User: The target is the reverse transcriptase RNase H-like domain-containing protein from Araneus ventricosus.

Target sequence: MAKATLLYHPSVDAKLALVTDSRDFAMGGVLQEISSNGPKPLGFFPKKLSPTQCKYSTYDRELLAAYSAIQHFRHLLEARVFTLYVDHKPLIFAFKQKQGKATPRRLKQLDFISQFTTDIKCLPGKGNVVADTLSRICEIQFSSLSDLEL

Starting minibinder: SYEARQAALRSLLNFIRRMAPSIIFFARVAKQDESVSPAERRKAVEALANVFENMFRKGDQLFDKFGASDELKKELAELHKEYTAEMEKIQQ

The two are predicted to dock like this:
């Protein structure tokens, strides 16, 4: 897996937002800094699912996506306040109650995520938010190259 | 220097290679978002398609501005063609 590449170094006290999802044969995420001047994009995360992972339930795929994205961005997320946005309500409720019998894999992944955050929500209209984030990541990257005019 | 510019352009191409599949992934997510209306799904997919095309357009502009090699130009064009087919399927 490629290392997380940051567009900015986030401010020490900044709150972060991590948006994750899984579809078909892949999973992905975007990481943003939340500030009074609006969100700032920090990075993005794509990954293909293995053949076994493609057969997971919707719940387990969404859990895997959140788990994998946090692992990818771990060096930024440790000891920081952030909100995790997922698109699957049963997963959100799992973090609030933390009870019942689950497979060892689910328990491991839920416990890992809980060490980082319990602020887990849905994000209505996620597509437009992600489009804006990815557009701004591209603009930042292209601006960096333009600064090499010499 | 010429060598420094080619290295920077290669790095930009590598960025586009990582970003294109991410845009495609999130366009598929947007198309399937049952939390919003069909019209809102179409708008989100269109927004992601615009990000995709703008990324390649700006990439081409920078490749031209800094004198990208024929090899780099060919690689960018092939990448654009490959993922355009996928984006067109999503927009159906």
């Amino acid at each position: 897996m490629a290392k997380a590449t940051l567009l900015y170094h986030p401010s020490v006290d900044a709150k972060l937002a991590l948006v994750t999802d899984s579809r078909d044969f892949a999973m992905g995420g975007v990481l943003q800094e939340i500030s009074s001047n609006g969100p700032k994009p920090l990075g993005f995360f794509p990954k293909k699912l293995s053949p076994t992972q493609c057969k997971y339930s919707t719940y387990d795929r969404e859990l895997l996506a959140a788990y994998s994205a946090i692992q990818h961005f771990r060096h930024l997320l440790e000891a920081r306040v952030f909100t995790l946005y997922v698109d699957h309500k049963p997963l959100i409720f799992a973090f609030k109650q933390k009870q019942g019998k689950a497979t060892p894999r689910r328990l491991k992944q839920l416990d890992f995520i809980s060490q980082f955050t319990t602020d887990i929500k849905c994000l209505p209209g996620k597509g437009n938010v992600v489009a804006d984030t990815l557009s701004r990541i591209c603009e930042i990257q292209f601006s960096s190259l333009s600064d090499l005019e010499l | 220097s010429y060598e420094a510019r080619q290295a920077a352009l290669r790095s930009l191409l590598n960025f586009i290679r990582r970003m294109a599949p991410s845009i495609i992934f999130f366009a598929r997510v947007a198309k399937q978002d049952e939390s919003v209306s069909p019209a809102e799904r179409r708008k989100a997919v269109e927004a992601l398609a615009n990000v995709f095309e703008n990324m390649f357009r700006k990439g081409d502009q920078l490749f031209d501005k800094f004198g990208a090699s024929d090899e780099l130009k060919k690689e960018l064009a092939e990448l654009h063609k490959e993922y355009t087919a996928e984006m067109e399927k999503i927009q159906q």

All structures and binding changes here are computed predictions, not measurements.

The first trial makes the replacement Leu62Phe in the binder. What happens?

Expert: It is expected to make no real difference. Leu62, in the binder's second helix, touches target Phe142. The larger ring also reaches target Leu145 and Ser146, but that brings no clear benefit, so the starting design remains the parent, the best so far.

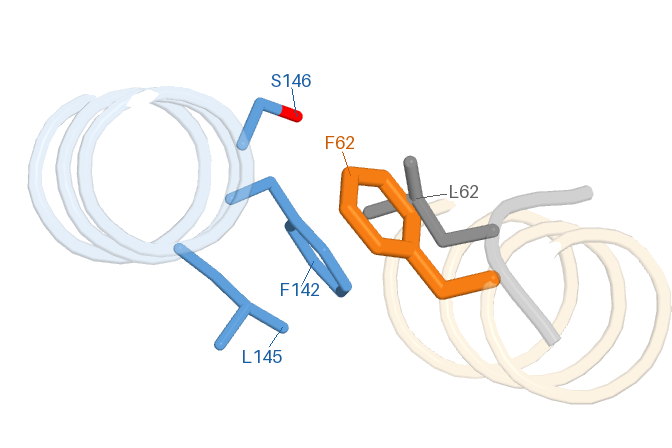
Leu62Phe beside target Phe142, Leu145 and Ser146, with the old side chain gray, the new one orange and target residues blue. These views use one predicted model apiece and draw its polar contacts as dashes; a bond that most other predictions lack is treated as absent in the text.

User: What about Val29Arg, in the first helix?

Expert: This is expected to hurt, and the parent stays. Valine rests against target Asp21 and Arg23. Arginine keeps those contacts and forms salt bridges with target Asp21 and Asp87, but brings its positive charge near target Arg23 and Lys126. In this parent, repulsion may outweigh attraction.

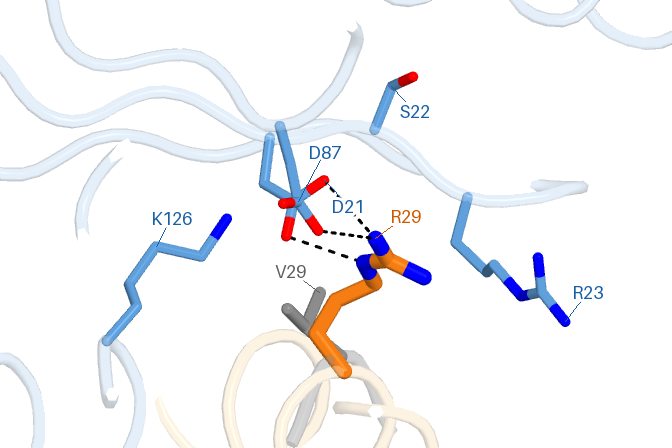
Val29Arg with target Asp21, Arg23, Asp87 and Lys126.

User: Next is Phe25Ile + Ala47Met + Lys58Val.

Expert: Expect it to hurt badly. The binder's Phe25 lies across target Asp21, Ser22, Arg23, Ala26, Met27 and Gly28, whereas isoleucine meets only target Pro46. Met47 sits more firmly against target Asn128 and Ala131, and Val58 retains target Phe142. Losing the flat ring is a plausible cause, though the trial does not isolate it.

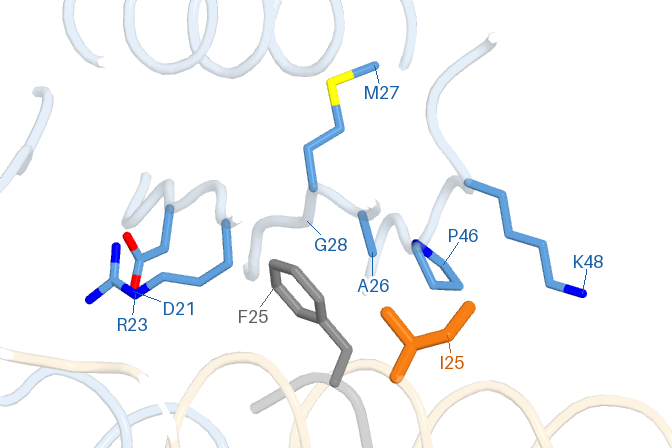
Phe25Ile with target Asp21, Arg23, Ala26, Met27, Gly28 and Pro46.

User: How does Gln32Glu + Leu62Phe fare?

Expert: The pair is expected to help and becomes the new parent. At binder position 32, a hydrogen bond to target Arg23 becomes a salt bridge. Phe62 again spans target Phe142, Leu145 and Ser146. Since Leu62Phe alone was neutral, the gain probably comes from giving that arginine a negatively charged partner.

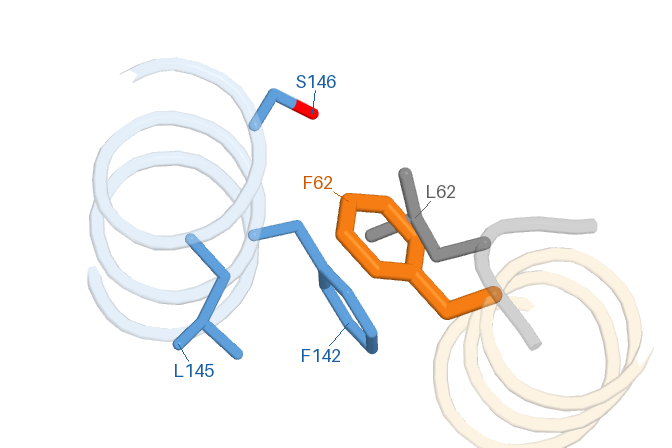
Leu62Phe with target Phe142, Leu145 and Ser146.

User: And Ser1Leu + Arg28Ala + Leu48Pro?

Expert: These are expected to hurt greatly. Binder Leu48 sits against target Ala131, which proline only grazes, and binder Ala44 loses target Gly127. Leu1 finds no lasting partner, while Ala28 settles against target Arg23. Proline lacks the backbone hydrogen a helix needs and may distort the second helix, although the other replacements could contribute.

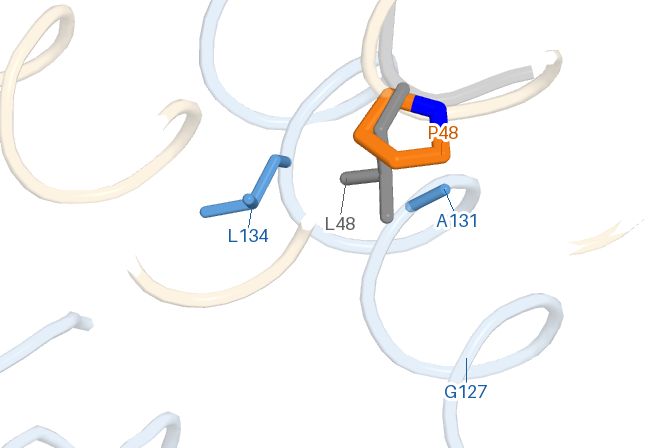
Leu48Pro near target Gly127, Ala131 and Leu134.

User: What does Phe26Thr do?

Expert: On its own, it is expected to hurt severely. The binder's Phe26 covers target Gly28, Gly29, Val30 and Val130, and threonine keeps only Val130. Glycines have no side chain, so a ring can lie close to the strand's backbone. A short polar residue probably leaves that space unfilled.

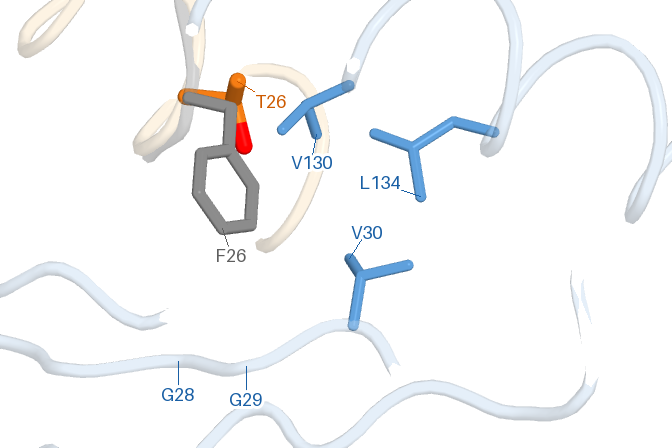
Phe26Thr with target Gly28, Gly29, Val30 and Val130.

User: And Phe26Asn + Leu48Met?

Expert: That combination is expected to hurt, so the parent is kept. Asn26 touches target Val130 and Leu134 but gives up the strand that phenylalanine covered. Met48 keeps target Ala131 and adds Val130. The pattern again suggests a need for bulk at position 26, with methionine's own effect unresolved.

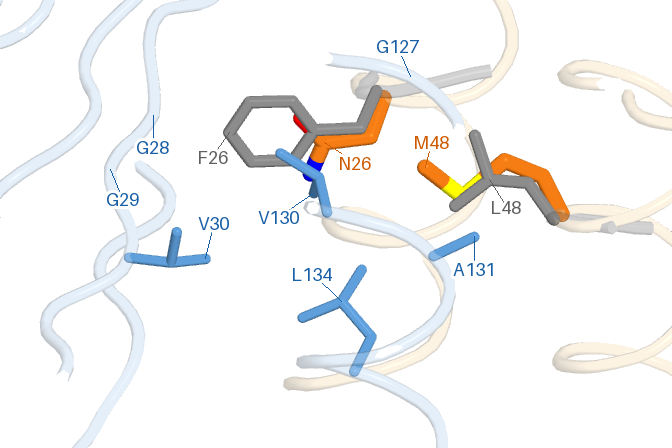
Phe26Asn + Leu48Met with target Gly28, Gly29, Val30, Val130, Ala131 and Leu134.

User: How about Phe15Gln + Ala30Asn + Leu48Val?

Expert: It is expected to hurt heavily, and no reliable bound arrangement emerges. In the parent, Phe15 nestles among target Phe44, Ile137, Cys138 and Gln141, Ala30 brushes target Gly127, and Leu48 meets target Ala131. Polar glutamine seems ill suited to that largely hydrophobic patch, but there are no dependable new contacts to judge by.

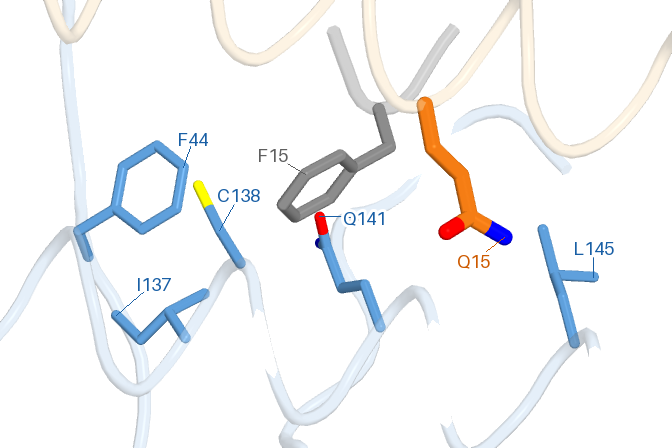
Phe15Gln with target Phe44, Ile137, Cys138 and Gln141.

User: What comes of Phe15Leu + Met19Phe + Phe62Val?

Expert: They are expected to hurt by a wide margin. Of Phe15's partners, leucine retains only target Gln141. Phe19 touches the same target residues as methionine: Phe44, Leu134, Ile137 and Cys138. Val62 loses target Phe142, Leu145 and Ser146 and merely skims Glu149. Shrinking the side chains at 15 and 62 probably sacrifices too much hydrophobic contact.

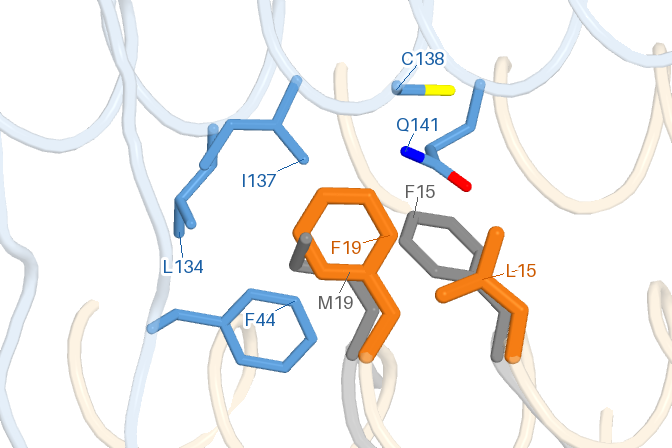
Met19Phe + Phe15Leu with target Phe44, Leu134, Ile137, Cys138 and Gln141.

User: Now Val29Leu + Glu32Asn?

Expert: This pair is expected to hurt considerably. Leu29 keeps valine's contacts with target Asp21 and Arg23, but the shorter, neutral Asn32 loses the salt bridge and hardly reaches Arg23. Binder Phe25 also loses touch with that arginine. This fits a role for the negative charge, without clearing leucine.

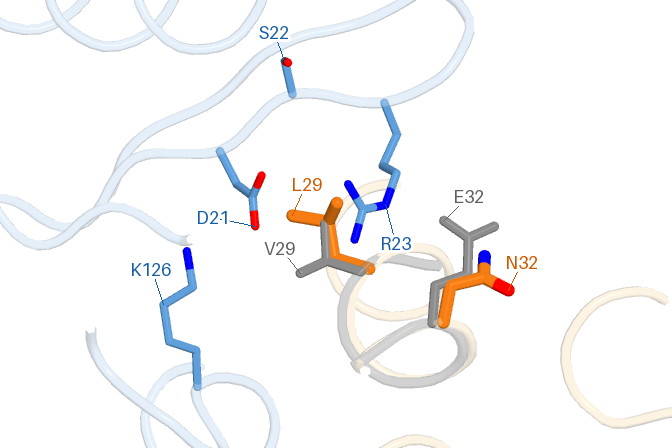
Val29Leu + Glu32Asn with target Asp21, Ser22, Arg23 and Lys126.

User: What about Val29Ile + Val36Lys + Lys58Glu?

Expert: Expect this to hurt a great deal, with the binder's placement left uncertain. In the parent, Val29 meets target Asp21 and Arg23, Val36 in the binder's loop grazes target Gly125, and Lys58 leans on target Phe142. Those contacts do not explain so large a loss.

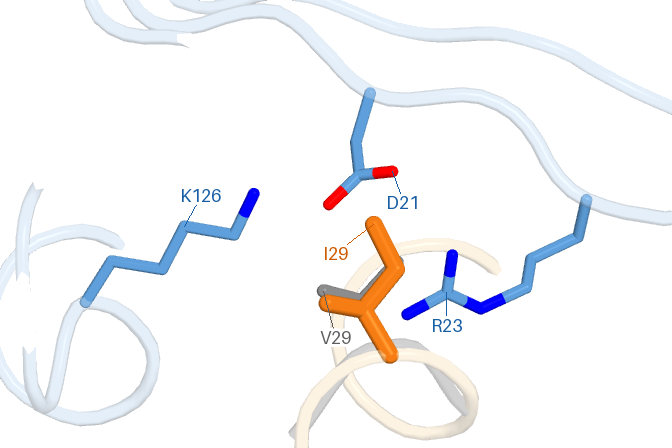
Val29Ile, laid onto the parent's pose, with target Asp21, Arg23 and Lys126.

User: And Phe25Tyr + Val29Gln + Ala47Phe?

Expert: The set is expected to hurt sharply and yields no trustworthy complex. The parent's Phe25 and Val29 both lie by target Asp21 and Arg23, while Ala47 lightly touches target Asn128 and Ala131. An added hydroxyl or bulkier side chains might crowd these sites, but no single replacement can be blamed.

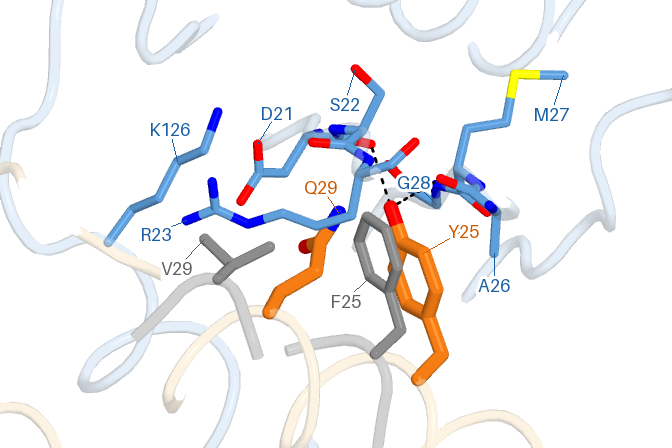
Phe25Tyr + Val29Gln with target Asp21, Arg23, Ala26, Met27, Gly28 and Lys126.

User: How does Phe26Trp do?

Expert: It is expected to help, and is carried forward in the new parent. Tryptophan keeps target Gly28, Gly29 and Val130, gives up Val30, and adds Val19, Thr20, Asp21 and Leu134. Its broader ring seems to fill the space between the target's strands and helix more completely, consistent with the losses for threonine and asparagine.

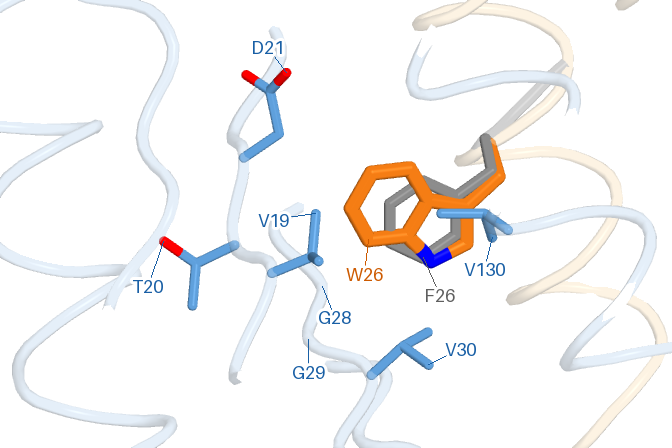
Phe26Trp with target Val19, Thr20, Asp21, Gly28, Gly29, Val30 and Val130.

User: Next, Ala44Ser + Leu48Phe?

Expert: Together they are expected to hurt substantially. Ser44 loses alanine's contact with target Gly127 and only brushes Asn128. Phe48 extends from target Ala131 to Asn128, Val130 and Leu134, but the binder shifts: its Arg18, Met19 and Phe25 lose target Phe44, Cys138 and Asp21, respectively. The local gain may come at the expense of the overall fit.

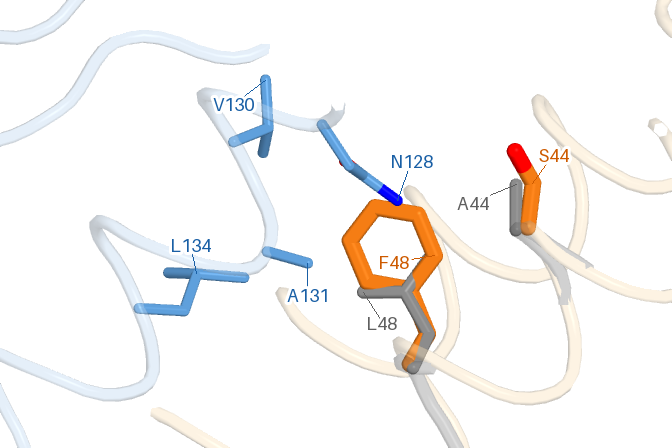
Leu48Phe + Ala44Ser with target Asn128, Val130, Ala131 and Leu134, the old binder laid onto the new pose.

User: What does Lys58Val do alone?

Expert: It is expected to leave binding about the same, so the parent stays. Either side chain touches target Phe142, suggesting that lysine's charge matters little here. It also makes this replacement an unlikely cause of the earlier loss with Phe25Ile + Ala47Met.

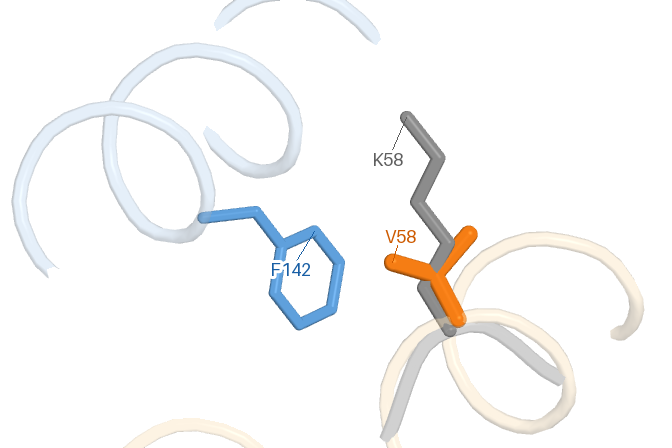
Lys58Val beside target Phe142.

User: And Pro21Phe + Val29Arg + Leu48Phe?

Expert: This combination is expected to help and becomes the parent. Binder Pro21 had no steady partner, while Phe21 reaches target Ala26, Pro46, Lys47 and Lys48. Arg29 forms salt bridges with target Asp21 and Asp87 and a hydrogen bond to the backbone of target Ser22, though it remains near the positive Lys126. Phe48 adds target Gly127 and Val130 to Ala131.

Val29Arg and Leu48Phe both appeared in losing trials, so context may matter. Binder Glu32, absent when Arg29 was first tried, could offset the nearby positive charge, and Phe48 now accompanies Ala44 rather than serine. Alternatively, Phe21 may outweigh their costs. The trial cannot separate these explanations.

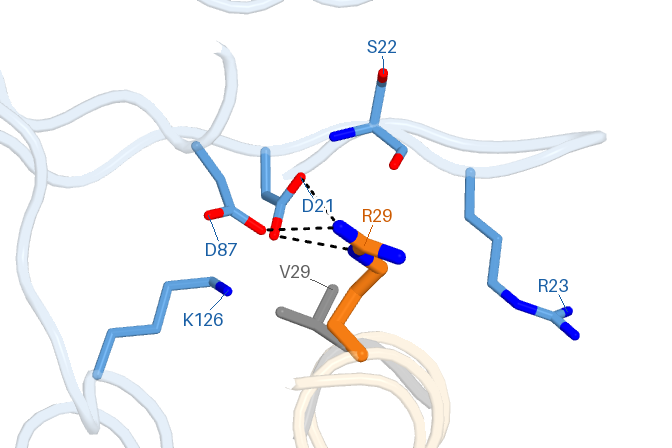
Val29Arg with target Asp21, Ser22, Arg23, Asp87 and Lys126.

User: Which design is best overall?

Expert: The one carrying Pro21Phe + Phe26Trp + Val29Arg + Gln32Glu + Leu48Phe + Leu62Phe. It is predicted to bind far better than the start, with a confidently modelled interface.

Its sequence: SYEARQAALRSLLNFIRRMAFSIIFWARRAKEDESVSPAERRKAVEAFANVFENMFRKGDQFFDKFGASDELKKELAELHKEYTAEMEKIQQ

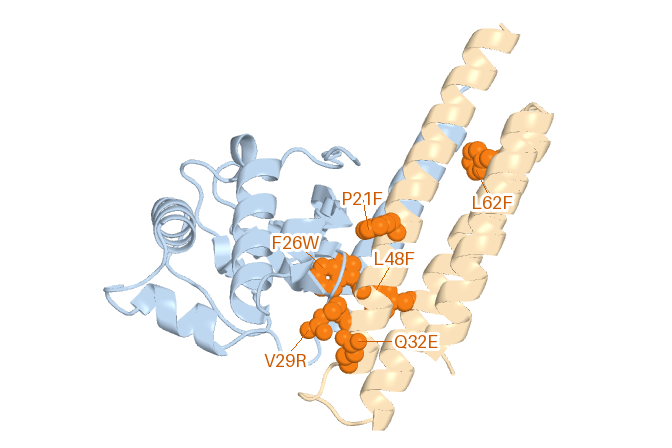
The final complex, with the target pale blue, the binder pale orange and side chains that differ from the start as orange spheres.

User: What does this target want from a binder?

Expert: The predictions favor broad aromatic side chains against its strands. The clearest case is binder position 26, where tryptophan covers target Gly28, Gly29 and Val130. They also favor keeping Phe25 across target Asp21 and Ala26, and Phe15 with Met19 against target Phe44 and Ile137, though that evidence comes from combined replacements. Leucine or phenylalanine at 62 suits target Phe142, and position 58 accepts lysine or valine.

Among charged contacts, they favor glutamate at 32 facing target Arg23. Phe21, Arg29 and Phe48 are supported only as a group, alongside Trp26, Glu32 and Ala44.

They disfavor small polar residues at 26 and arginine at 29 without those accompanying changes. Less certainly, they argue against removing the rings at 15 and 25, losing the charge at 32, or putting proline at 48. Extra contacts appear to pay only when the rest of the interface stays seated.